What One Edge of a Fic/DOC Protein Asks of a Nanobody

Start with a glutamate. It sits on a helix with an aspartate right beside it, and together they give this site a patch of negative charge. Around them lie small and greasy residues, and an arginine stands at the far side. The protein is a Fic/DOC family member from Pseudomonadota, and the stretch shown may be only one of its domains.

Target, Fic/DOC family protein: MASLITADRKRLLAPPKAGPISYRLFELLPMMPRFSVEHVRQRLETTFPTANAAVNLLEDLGILAELTGQKKNRVYSYQAYVELLSR

The binder is a nanobody, which meets its target through three loops, CDR1, CDR2 and CDR3. Residues are numbered straight along the chain.

Starting binder: QVQLVESGGGLVRPGGSLRLSCAASGSIFRIYMMGWYRQAPGKQRELVARITTSGRTKYADSVKGRFTISRDNAKNAVYLQMNSLKPEDTAVYYCNAQVPSPYSQSYWGQGTQVTVSS

Backbone model:
Amino acid sequence: MASLITADRKRLLAPPKAGPISYRLFELLPMMPRFSVEHVRQRLETTFPTANAAVNLLEDLGILAELTGQKKNRVYSYQAYVELLSR
Amino acid sequence: QVQLVESGGGLVRPGGSLRLSCAASGSIFRIYMMGWYRQAPGKQRELVARITTSGRTKYADSVKGRFTISRDNAKNAVYLQMNSLKPEDTAVYYCNAQVPSPYSQSYWGQGTQVTVSS
């Protein structure tokens, strides 16, 4: 688990620099590994566009996956972390 | 283990169209980020298009407006619709699947040749 999070943090920290909400979201993931963008907005006390951009960045990096395949009621997961926990 | 098989390549005249298909076998396709890359002789492999697990797409500037990536999770397939083809699109096209972390593990198909020529 520590090596997973360390490797993923290194990828997030690599240039180009991400916004601060993206870093805060990443550090929240072990405590909230499945969530909606609205959960991010509420928990990090930000705007929906900022929360959505942070989620999109982490998805682009391969850290998050969307689980439902739907356009509404999307659920995002730190899937590699969840799979390690289920072992 | 994921195996990827491309099809749909061929010879086409400039201005023509082709549709590439990539069939995936093995694990859960829905959680993979899928992409198409291409490599012309003497050049490095470059991203053409990719589609995230949420369906967001990204395209190389050289193909925007002409190419469309899509996925069908029920069929475990990803597609590349290529319109208005140009000679500079000539390359071997590779399907790629990137699993979610920890190691950004990627799977590659064997490639399908696309040749755009008079």

Every structure here, and every verdict of better or worse, comes from computation; nobody has measured binding.

The glutamate is target Glu59, and its neighbour is Asp60. In the starting model, CDR2 handles both. Binder Arg50 forms a salt bridge with Asp60, binder Arg56 pairs with both acids, and binder Thr52, Thr53 and Ser54 hydrogen-bond to Glu59. In CDR1, binder Ile31 rests on target Ala65, and Arg30 reaches Leu67. In CDR3, binder Pro100 and Pro102 lie against target Gln79 and Ala80. Each variant below is compared with the incumbent, the best design so far.

1. Carrying p.Thr52Val, p.Arg56Ser and p.Ser101Tyr, the binder is predicted to bind far worse than the incumbent, which stays. Thr52 hydrogen-bonds to target Glu59, and Arg56 pairs with Glu59 and Asp60 while also contacting target Asn56. Ser101, in CDR3, only grazes Ala80. The new model is too uncertain to show what replaces these contacts. Valine cannot hydrogen-bond through its side chain and serine carries no charge, so lost polar contact with the acids may contribute.

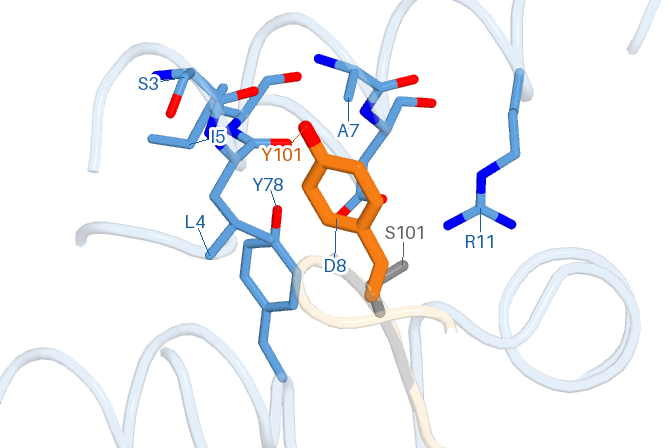
Close-up of p.Ser101Tyr laid onto the earlier design's pose, old side chain gray, new one orange, and target residues blue, including Leu4, Asp8 and Tyr78. Here and below, any dashes link polar atoms that lie close in one sampled model; the discussion ignores those that don't recur across predictions.

2. The likely effect of p.Ile31Lys, p.Arg56His and p.Ser101Asn is that binding gets much weaker, so the incumbent holds its place. Ile31 sits on target Ala65, Arg56 holds the acidic pair, and Ser101 makes only slight contact with Ala80. No reliable placement emerges for the three newcomers. Histidine is mostly uncharged at neutral pH, so a poorer match to the acids is one plausible cause, though the three replacements cannot be separated.

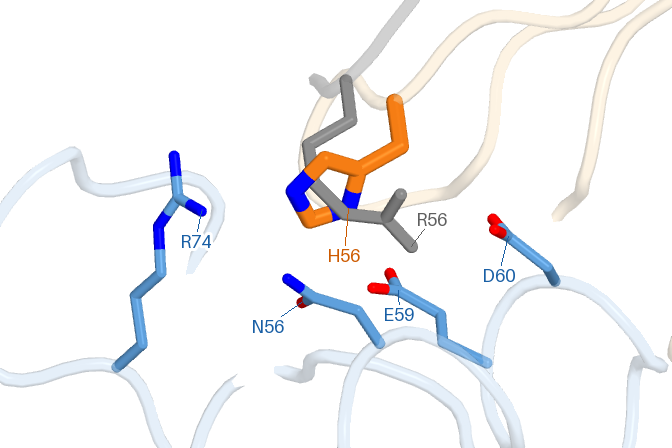
Close-up of p.Arg56His with target residues Asn56, Glu59, Asp60 and Arg74.

3. The p.Thr52Asp, p.Ser101Tyr form of the binder is predicted to grip the target far less tightly, and the incumbent is unchanged. Thr52 both touches target Glu59 and hydrogen-bonds to it; Ser101 still does little more than brush Ala80. Again the docked position cannot be trusted in detail. Aspartate would bring negative charge towards a negative glutamate, so repulsion is a fair suspicion, but tyrosine at 101 could share the blame.

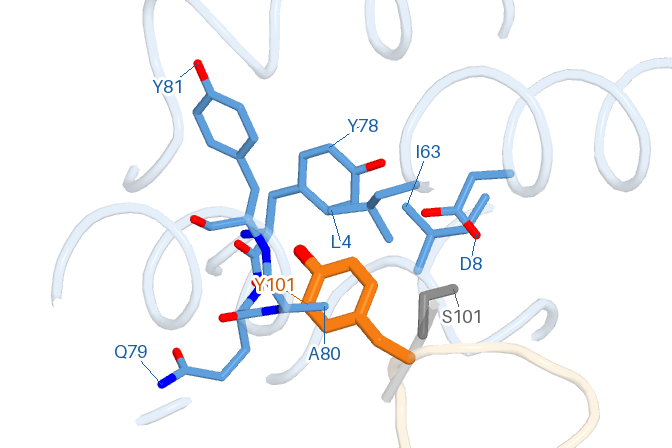
Close-up of p.Ser101Tyr laid onto the earlier design's pose, with target residues including Leu4, Asp8, Gln79 and Ala80.

4. Carrying p.Tyr103Asp, the binder is predicted to bind better than the incumbent, and Asp103 is carried forward. In CDR3, Tyr103 has no lasting contact with the target. Its replacement comes just within reach of target Arg87. This is a single replacement, so the predicted gain belongs to it. The likely reason is charge: a negative side chain now stands near a positive one, even if the contact is still slight.

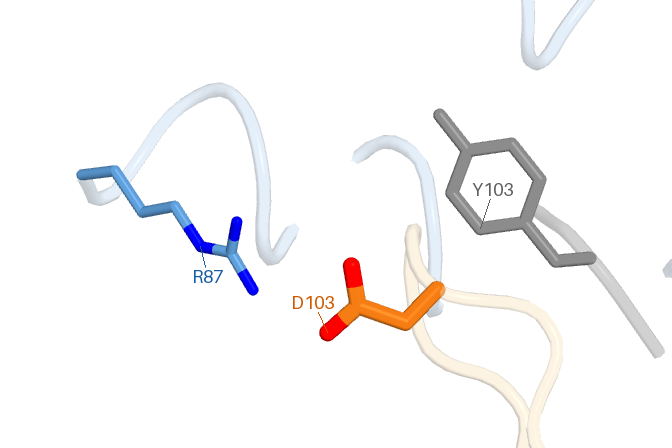
Close-up of p.Tyr103Asp, the old binder laid onto the new pose, with target residue Arg87.

5. The likely effect of p.Thr53Ser and p.Gly55Phe is that binding gets stronger, and both join the incumbent. Ser53 keeps side-chain hydrogen bonds to target Glu59 and to the backbone of Glu66, but gives up its own backbone bond to Glu59 and its contact with Ala65. Phe55, where glycine touched nothing steadily, lightly meets Gly69. Elsewhere Ile31 now packs against Leu67 and Arg50 against Asp60, while Arg56 loses its salt bridge with Glu59. The added aromatic surface may help, but the pair is untested apart.

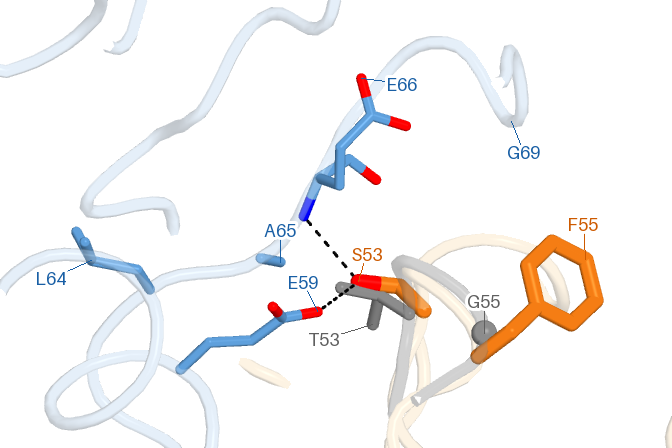
Close-up of p.Thr53Ser and p.Gly55Phe with target residues Glu59, Leu64, Ala65, Glu66 and Gly69.

6. The p.Thr52Val form of the binder is predicted to grip the target far less tightly, and the incumbent remains. Here the replacement stands alone, so the predicted loss is its own. Thr52 hydrogen-bonds to target Glu59 and lies against it; valine's position cannot be modelled with confidence. The two side chains are close in size, which makes the missing hydroxyl, and with it the hydrogen bond, the likeliest explanation.

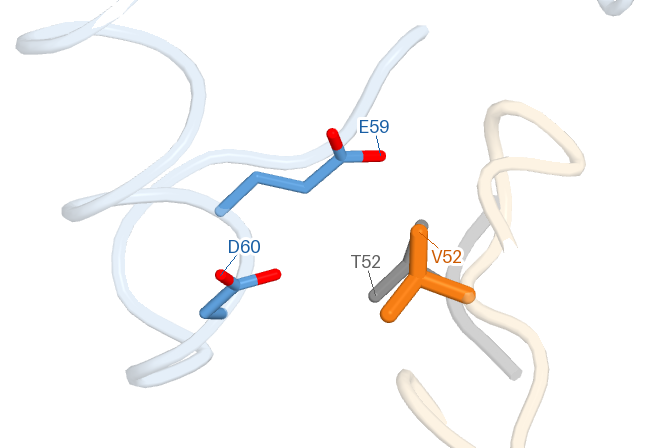
Close-up of p.Thr52Val with target residues Glu59 and Asp60.

7. Carrying p.Arg50Leu, p.Arg56Asn and p.Ser101His, the binder is predicted to bind far worse than the incumbent, which is kept. Arg50 and Arg56 each form a salt bridge with target Asp60, and Arg56 also covers target Asn56. Ser101 lightly touches Ala80, Glu83 and Arg87. The model gives no dependable view of the new side chains. Two positive charges facing an acid are gone at once, which probably matters, although histidine at 101 also changes.

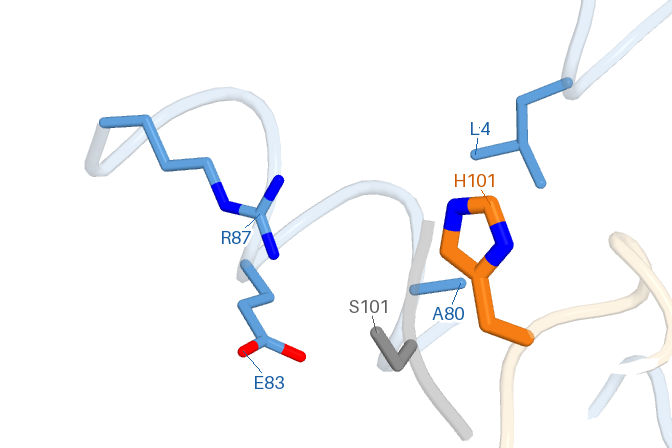
Close-up of p.Ser101His laid onto the earlier design's pose, with target residues Leu4, Ala80, Glu83 and Arg87.

8. The likely effect of p.Ser54Asn is that binding gets much weaker, leaving the incumbent as it is. Ser54 is busy: its backbone hydrogen-bonds to target Glu59 and Arg74, its side chain bonds to Glu59 as well, and it rests on Glu66. Asparagine cannot be placed reliably. It is polar and only modestly larger than serine, so the contacts offer no clear reason for so large a predicted drop.

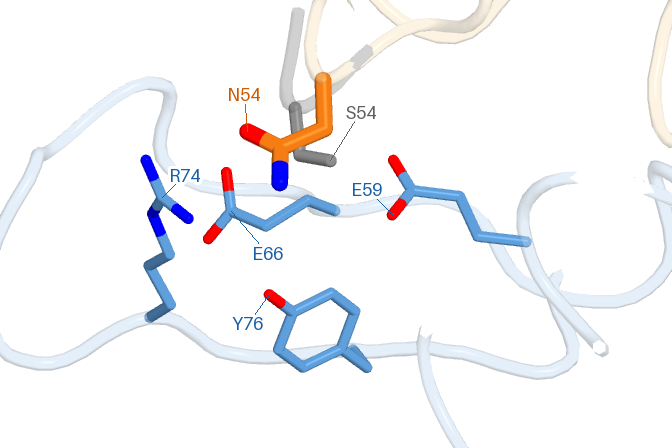
Close-up of p.Ser54Asn with target residues Glu59, Glu66, Arg74 and Tyr76.

9. The p.Ser54Tyr form of the binder is predicted to grip the target about as tightly as the incumbent, so it is not carried forward. Tyr54 spreads over target Glu59, Glu66, Gly69, Gln70, Arg74 and Tyr76, and hydrogen-bonds to Glu59 and Tyr76. In exchange, the backbone bonds at 54 vanish, Arg50 loses its salt bridge with Asp60, Thr52 loses its bond to Glu59, and Ile31 leaves Leu67. The broad aromatic surface probably pays for what is lost, and no more.

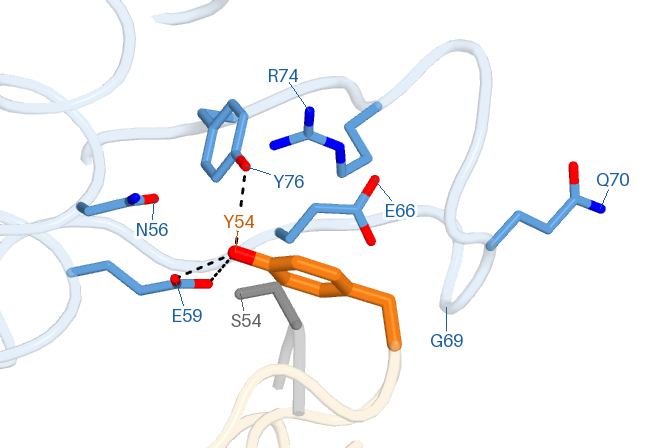
Close-up of p.Ser54Tyr with target residues including Glu59, Glu66, Arg74 and Tyr76.

10. Carrying p.Ile31Leu and p.Ser54Gly, the binder is predicted to bind better than the incumbent, and both replacements are carried forward. Leu31 keeps Leu67 and adds target Gln79. Gly54 has no side chain to offer Glu59 or Glu66, yet its backbone still bonds to Glu59 and Arg74. Nearby, Phe55 now packs firmly on Gly69 and Arg56 on both acids, while Ser53 loses its bond to Glu59. Wider nonpolar contact by leucine may help, but neither replacement is tested alone.

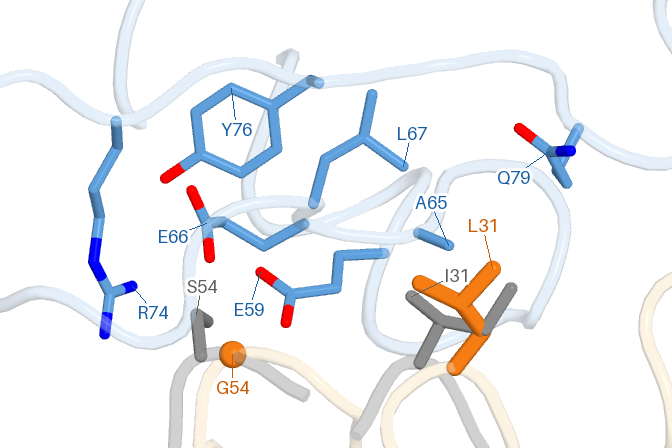
Close-up of p.Ser54Gly and p.Ile31Leu with target residues including Glu59, Glu66, Leu67, Arg74 and Gln79.

11. The likely effect of p.Thr52Lys and p.Pro102Trp is that binding gets much weaker, and the incumbent stays. Thr52 still hydrogen-bonds to target Glu59. Pro102 is now a broad CDR3 contact, lying against Ala80, Glu83, Leu84 and Arg87. Neither new side chain has a trustworthy position. Lysine's charge ought to suit a glutamate, so charge does not explain the result; the bulk of both newcomers is a possible cause.

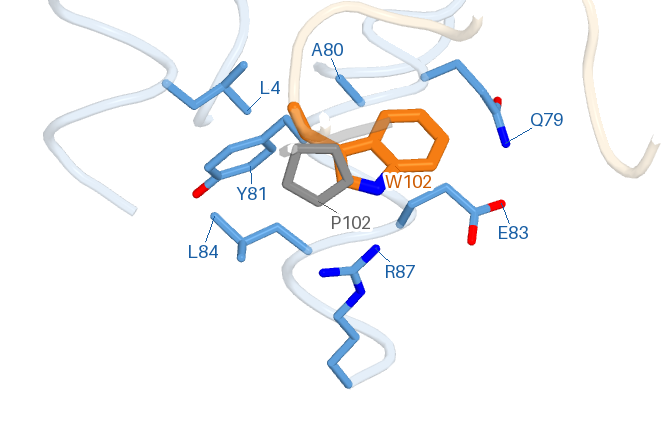
Close-up of p.Pro102Trp laid onto the earlier design's pose, with target residues including Ala80, Glu83, Leu84 and Arg87.

12. The p.Arg56Met, p.Ser101Phe form of the binder is predicted to grip the target far less tightly, so the incumbent is untouched. Arg56 lies along target Asn56, Glu59 and Asp60 and keeps a salt bridge with Asp60; Ser101 barely meets Ala80. What the replacements do at the surface remains unresolved. Methionine is long but uncharged, so the lost charge pairing is a reasonable suspect, with phenylalanine at 101 not ruled out.

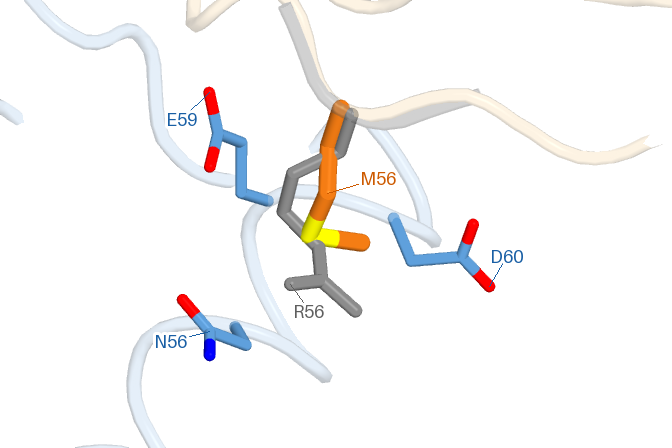
Close-up of p.Arg56Met with target residues Asn56, Glu59 and Asp60.

13. Carrying p.Ile28Thr, p.Arg30Ser and p.Ser104Glu, the binder is predicted to bind better than the incumbent, and all three are carried forward. On paper this is puzzling. Arg30 gives up a hydrogen bond to the backbone of target Leu67, and Ser30 finds no steady partner. Positions 28 and 104 have none before or after. The one gain is that Ser53 settles against Ala65. The contacts do not account for the improvement, and the credit cannot be divided.

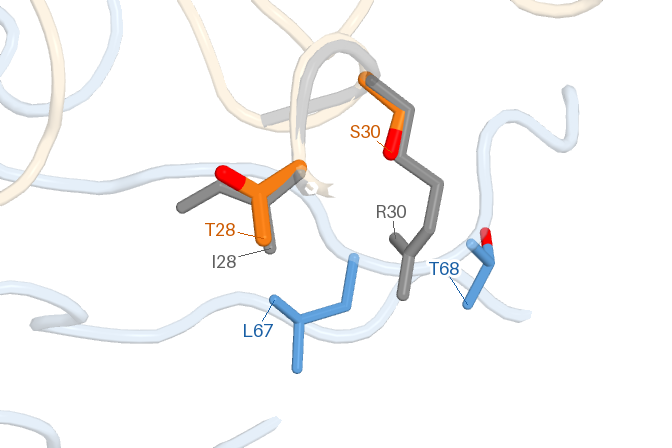
Close-up of p.Arg30Ser and p.Ile28Thr with target residues Leu67 and Thr68.

14. The likely effect of p.Met33Leu, p.Thr52Arg and p.Ser101Phe is that binding gets much weaker, and the incumbent is retained. Met33, in CDR1, packs against target Gly62; Thr52 holds Glu59; Ser101 skims Ala80 and Arg87. The interface cannot be drawn with any assurance. Arginine, like a threonine, could bond to a glutamate, but it is far larger, so crowding at 52 is possible. The grouping leaves that open.

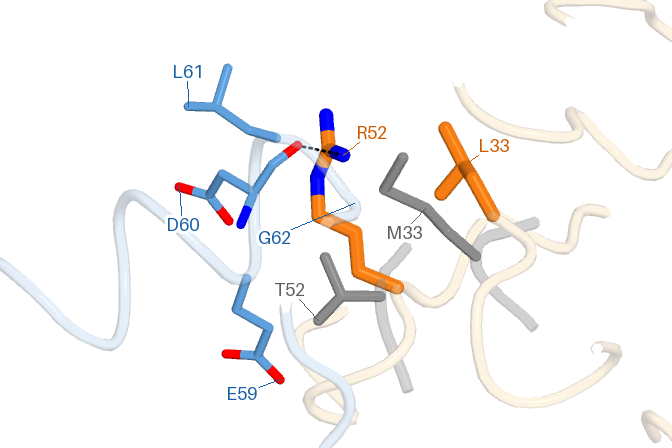
Close-up of p.Thr52Arg and p.Met33Leu with target residues Glu59, Asp60, Leu61 and Gly62.

15. The p.Arg50Ile, p.Gly54Ser, p.Pro100Gly form of the binder is predicted to grip the target far less tightly, and the incumbent stands. Arg50 packs on target Asp60 and forms a salt bridge with it, Gly54 bonds through its backbone to Glu59 and Arg74, and Pro100 rests on Gln79. None of the successors can be located securely. Isoleucine cannot pair with an acid, which may well count most, but that remains an inference from a triple change.

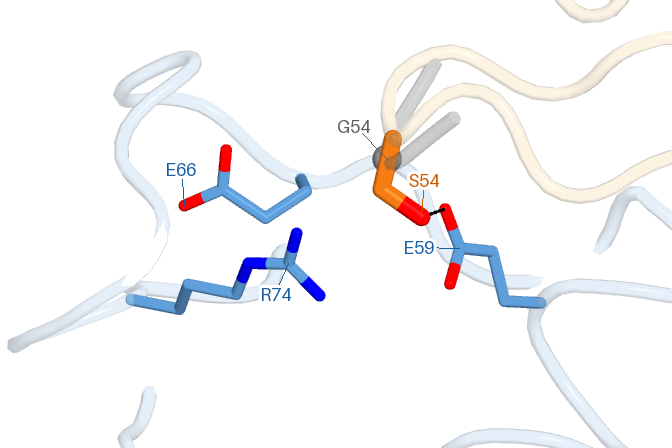
Close-up of p.Gly54Ser with target residues Glu59, Glu66 and Arg74.

16. Carrying p.Phe55Tyr, p.Pro100Asp and p.Asp103Gly, the binder is predicted to bind far worse than the incumbent, which goes on unchanged. Phe55 packs on target Gly69, Pro100 on Gln79, and Asp103 has by now formed a full salt bridge with Arg87. The prediction offers no clear picture of what follows. Glycine has no charge to give Arg87, a likely part of the loss; the shares of the other two replacements are unknown.

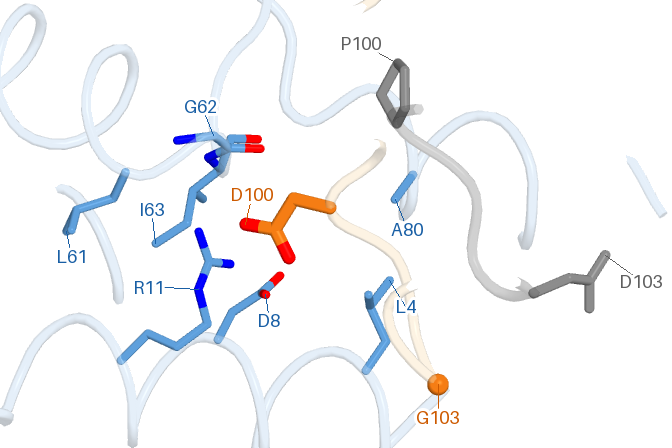
Close-up of p.Pro100Asp and p.Asp103Gly laid onto the earlier design's pose, with target residues including Asp8, Arg11, Leu61 and Ala80.

17. The likely effect of p.Met33Ser, p.Phe55Ser and p.Asp103Trp is that binding gets much weaker, and the incumbent is kept. Met33 covers target Gly62, Phe55 covers Gly69, and Asp103 pairs with Arg87. The replacements have no settled place in the model. Two sizeable nonpolar side chains shrink to small polar ones while a charge disappears, so lost packing and lost pairing could both play a part.

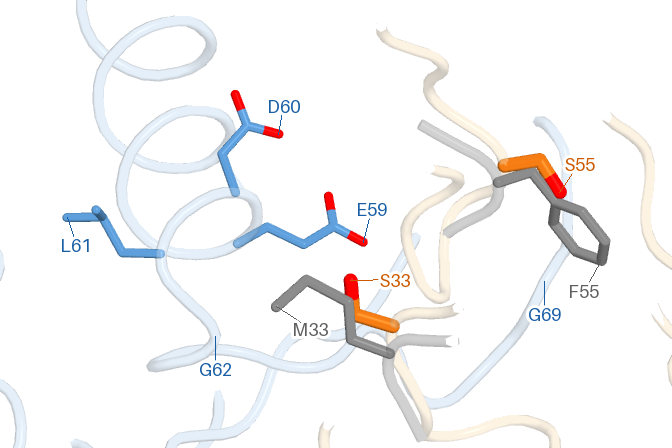
Close-up of p.Met33Ser and p.Phe55Ser with target residues Glu59, Asp60, Leu61, Gly62 and Gly69.

18. The p.Phe55Val, p.Pro102Tyr form of the binder is predicted to grip the target far less tightly, so the incumbent keeps its place. This time the contacts can be read. Val55 leaves Gly69 and only skirts Glu59. Tyr102 keeps Leu84 but loses Ala80, Glu83 and Arg87. Arg50 no longer packs on Asp60, nor Ser53 on Ala65. Valine is smaller than phenylalanine and not aromatic, which fits the reduced contact at 55, though not necessarily the whole loss.

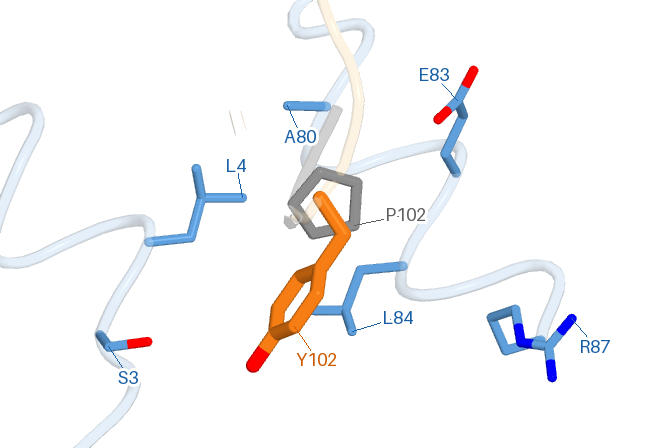
Close-up of p.Pro102Tyr with target residues including Leu4, Ala80, Glu83, Leu84 and Arg87.

The best design overall is therefore the one reached at variant 13. It carries p.Ile28Thr, p.Arg30Ser, p.Ile31Leu, p.Thr53Ser, p.Ser54Gly, p.Gly55Phe, p.Tyr103Asp and p.Ser104Glu, and is predicted to bind far better than the starting binder.

Best design: QVQLVESGGGLVRPGGSLRLSCAASGSTFSLYMMGWYRQAPGKQRELVARITSGFRTKYADSVKGRFTISRDNAKNAVYLQMNSLKPEDTAVYYCNAQVPSPDEQSYWGQGTQVTVSS

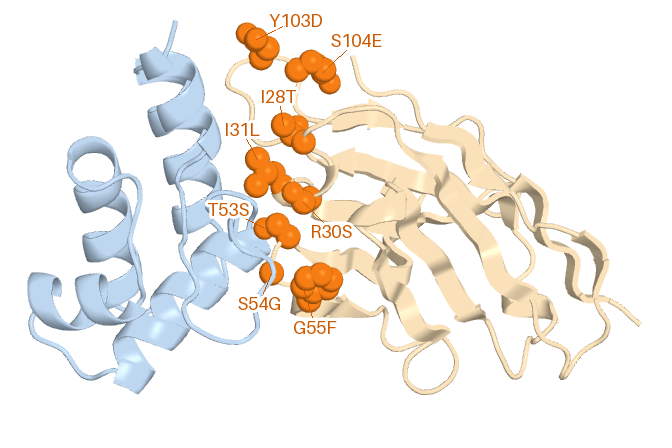
The whole final complex, target pale blue and binder pale orange, with the side chains that differ from the start as orange spheres.

So what does this target want? The predictions favor a CDR2 that answers the acidic pair, Glu59 and Asp60. Threonine at 52 is the firmest lesson: valine fails there alone, and aspartate, lysine and arginine fail in company, so neither similar size nor opposite charge is enough. Arginine is favored at 50 and 56, where every uncharged or mostly uncharged substitute sits in a losing group, though never by itself.

Position 54 works through its backbone. Glycine is in a winning pair, tyrosine alone breaks even, and asparagine alone is predicted to do badly, for reasons the contacts do not show. Next door, phenylalanine at 55 suits Gly69; tyrosine, serine and valine all appear in losing groups.

In CDR1, a nonpolar side chain at 31 suits Leu67, with leucine in a winning pair and lysine in a losing group. Methionine at 33 is worth keeping over Gly62, and arginine at 30 seems dispensable.

In CDR3, aspartate at 103 is favored opposite Arg87, and its arrival is a gain seen alone. Prolines at 100 and 102 are best left in place, since each substitute lands in a losing group. The same caution covers serine at 101: tyrosine, asparagine, histidine and phenylalanine all keep losing company there, but none is tested alone.

Above all, the predictions advise against stripping positive charge from CDR2 or trading away Thr52.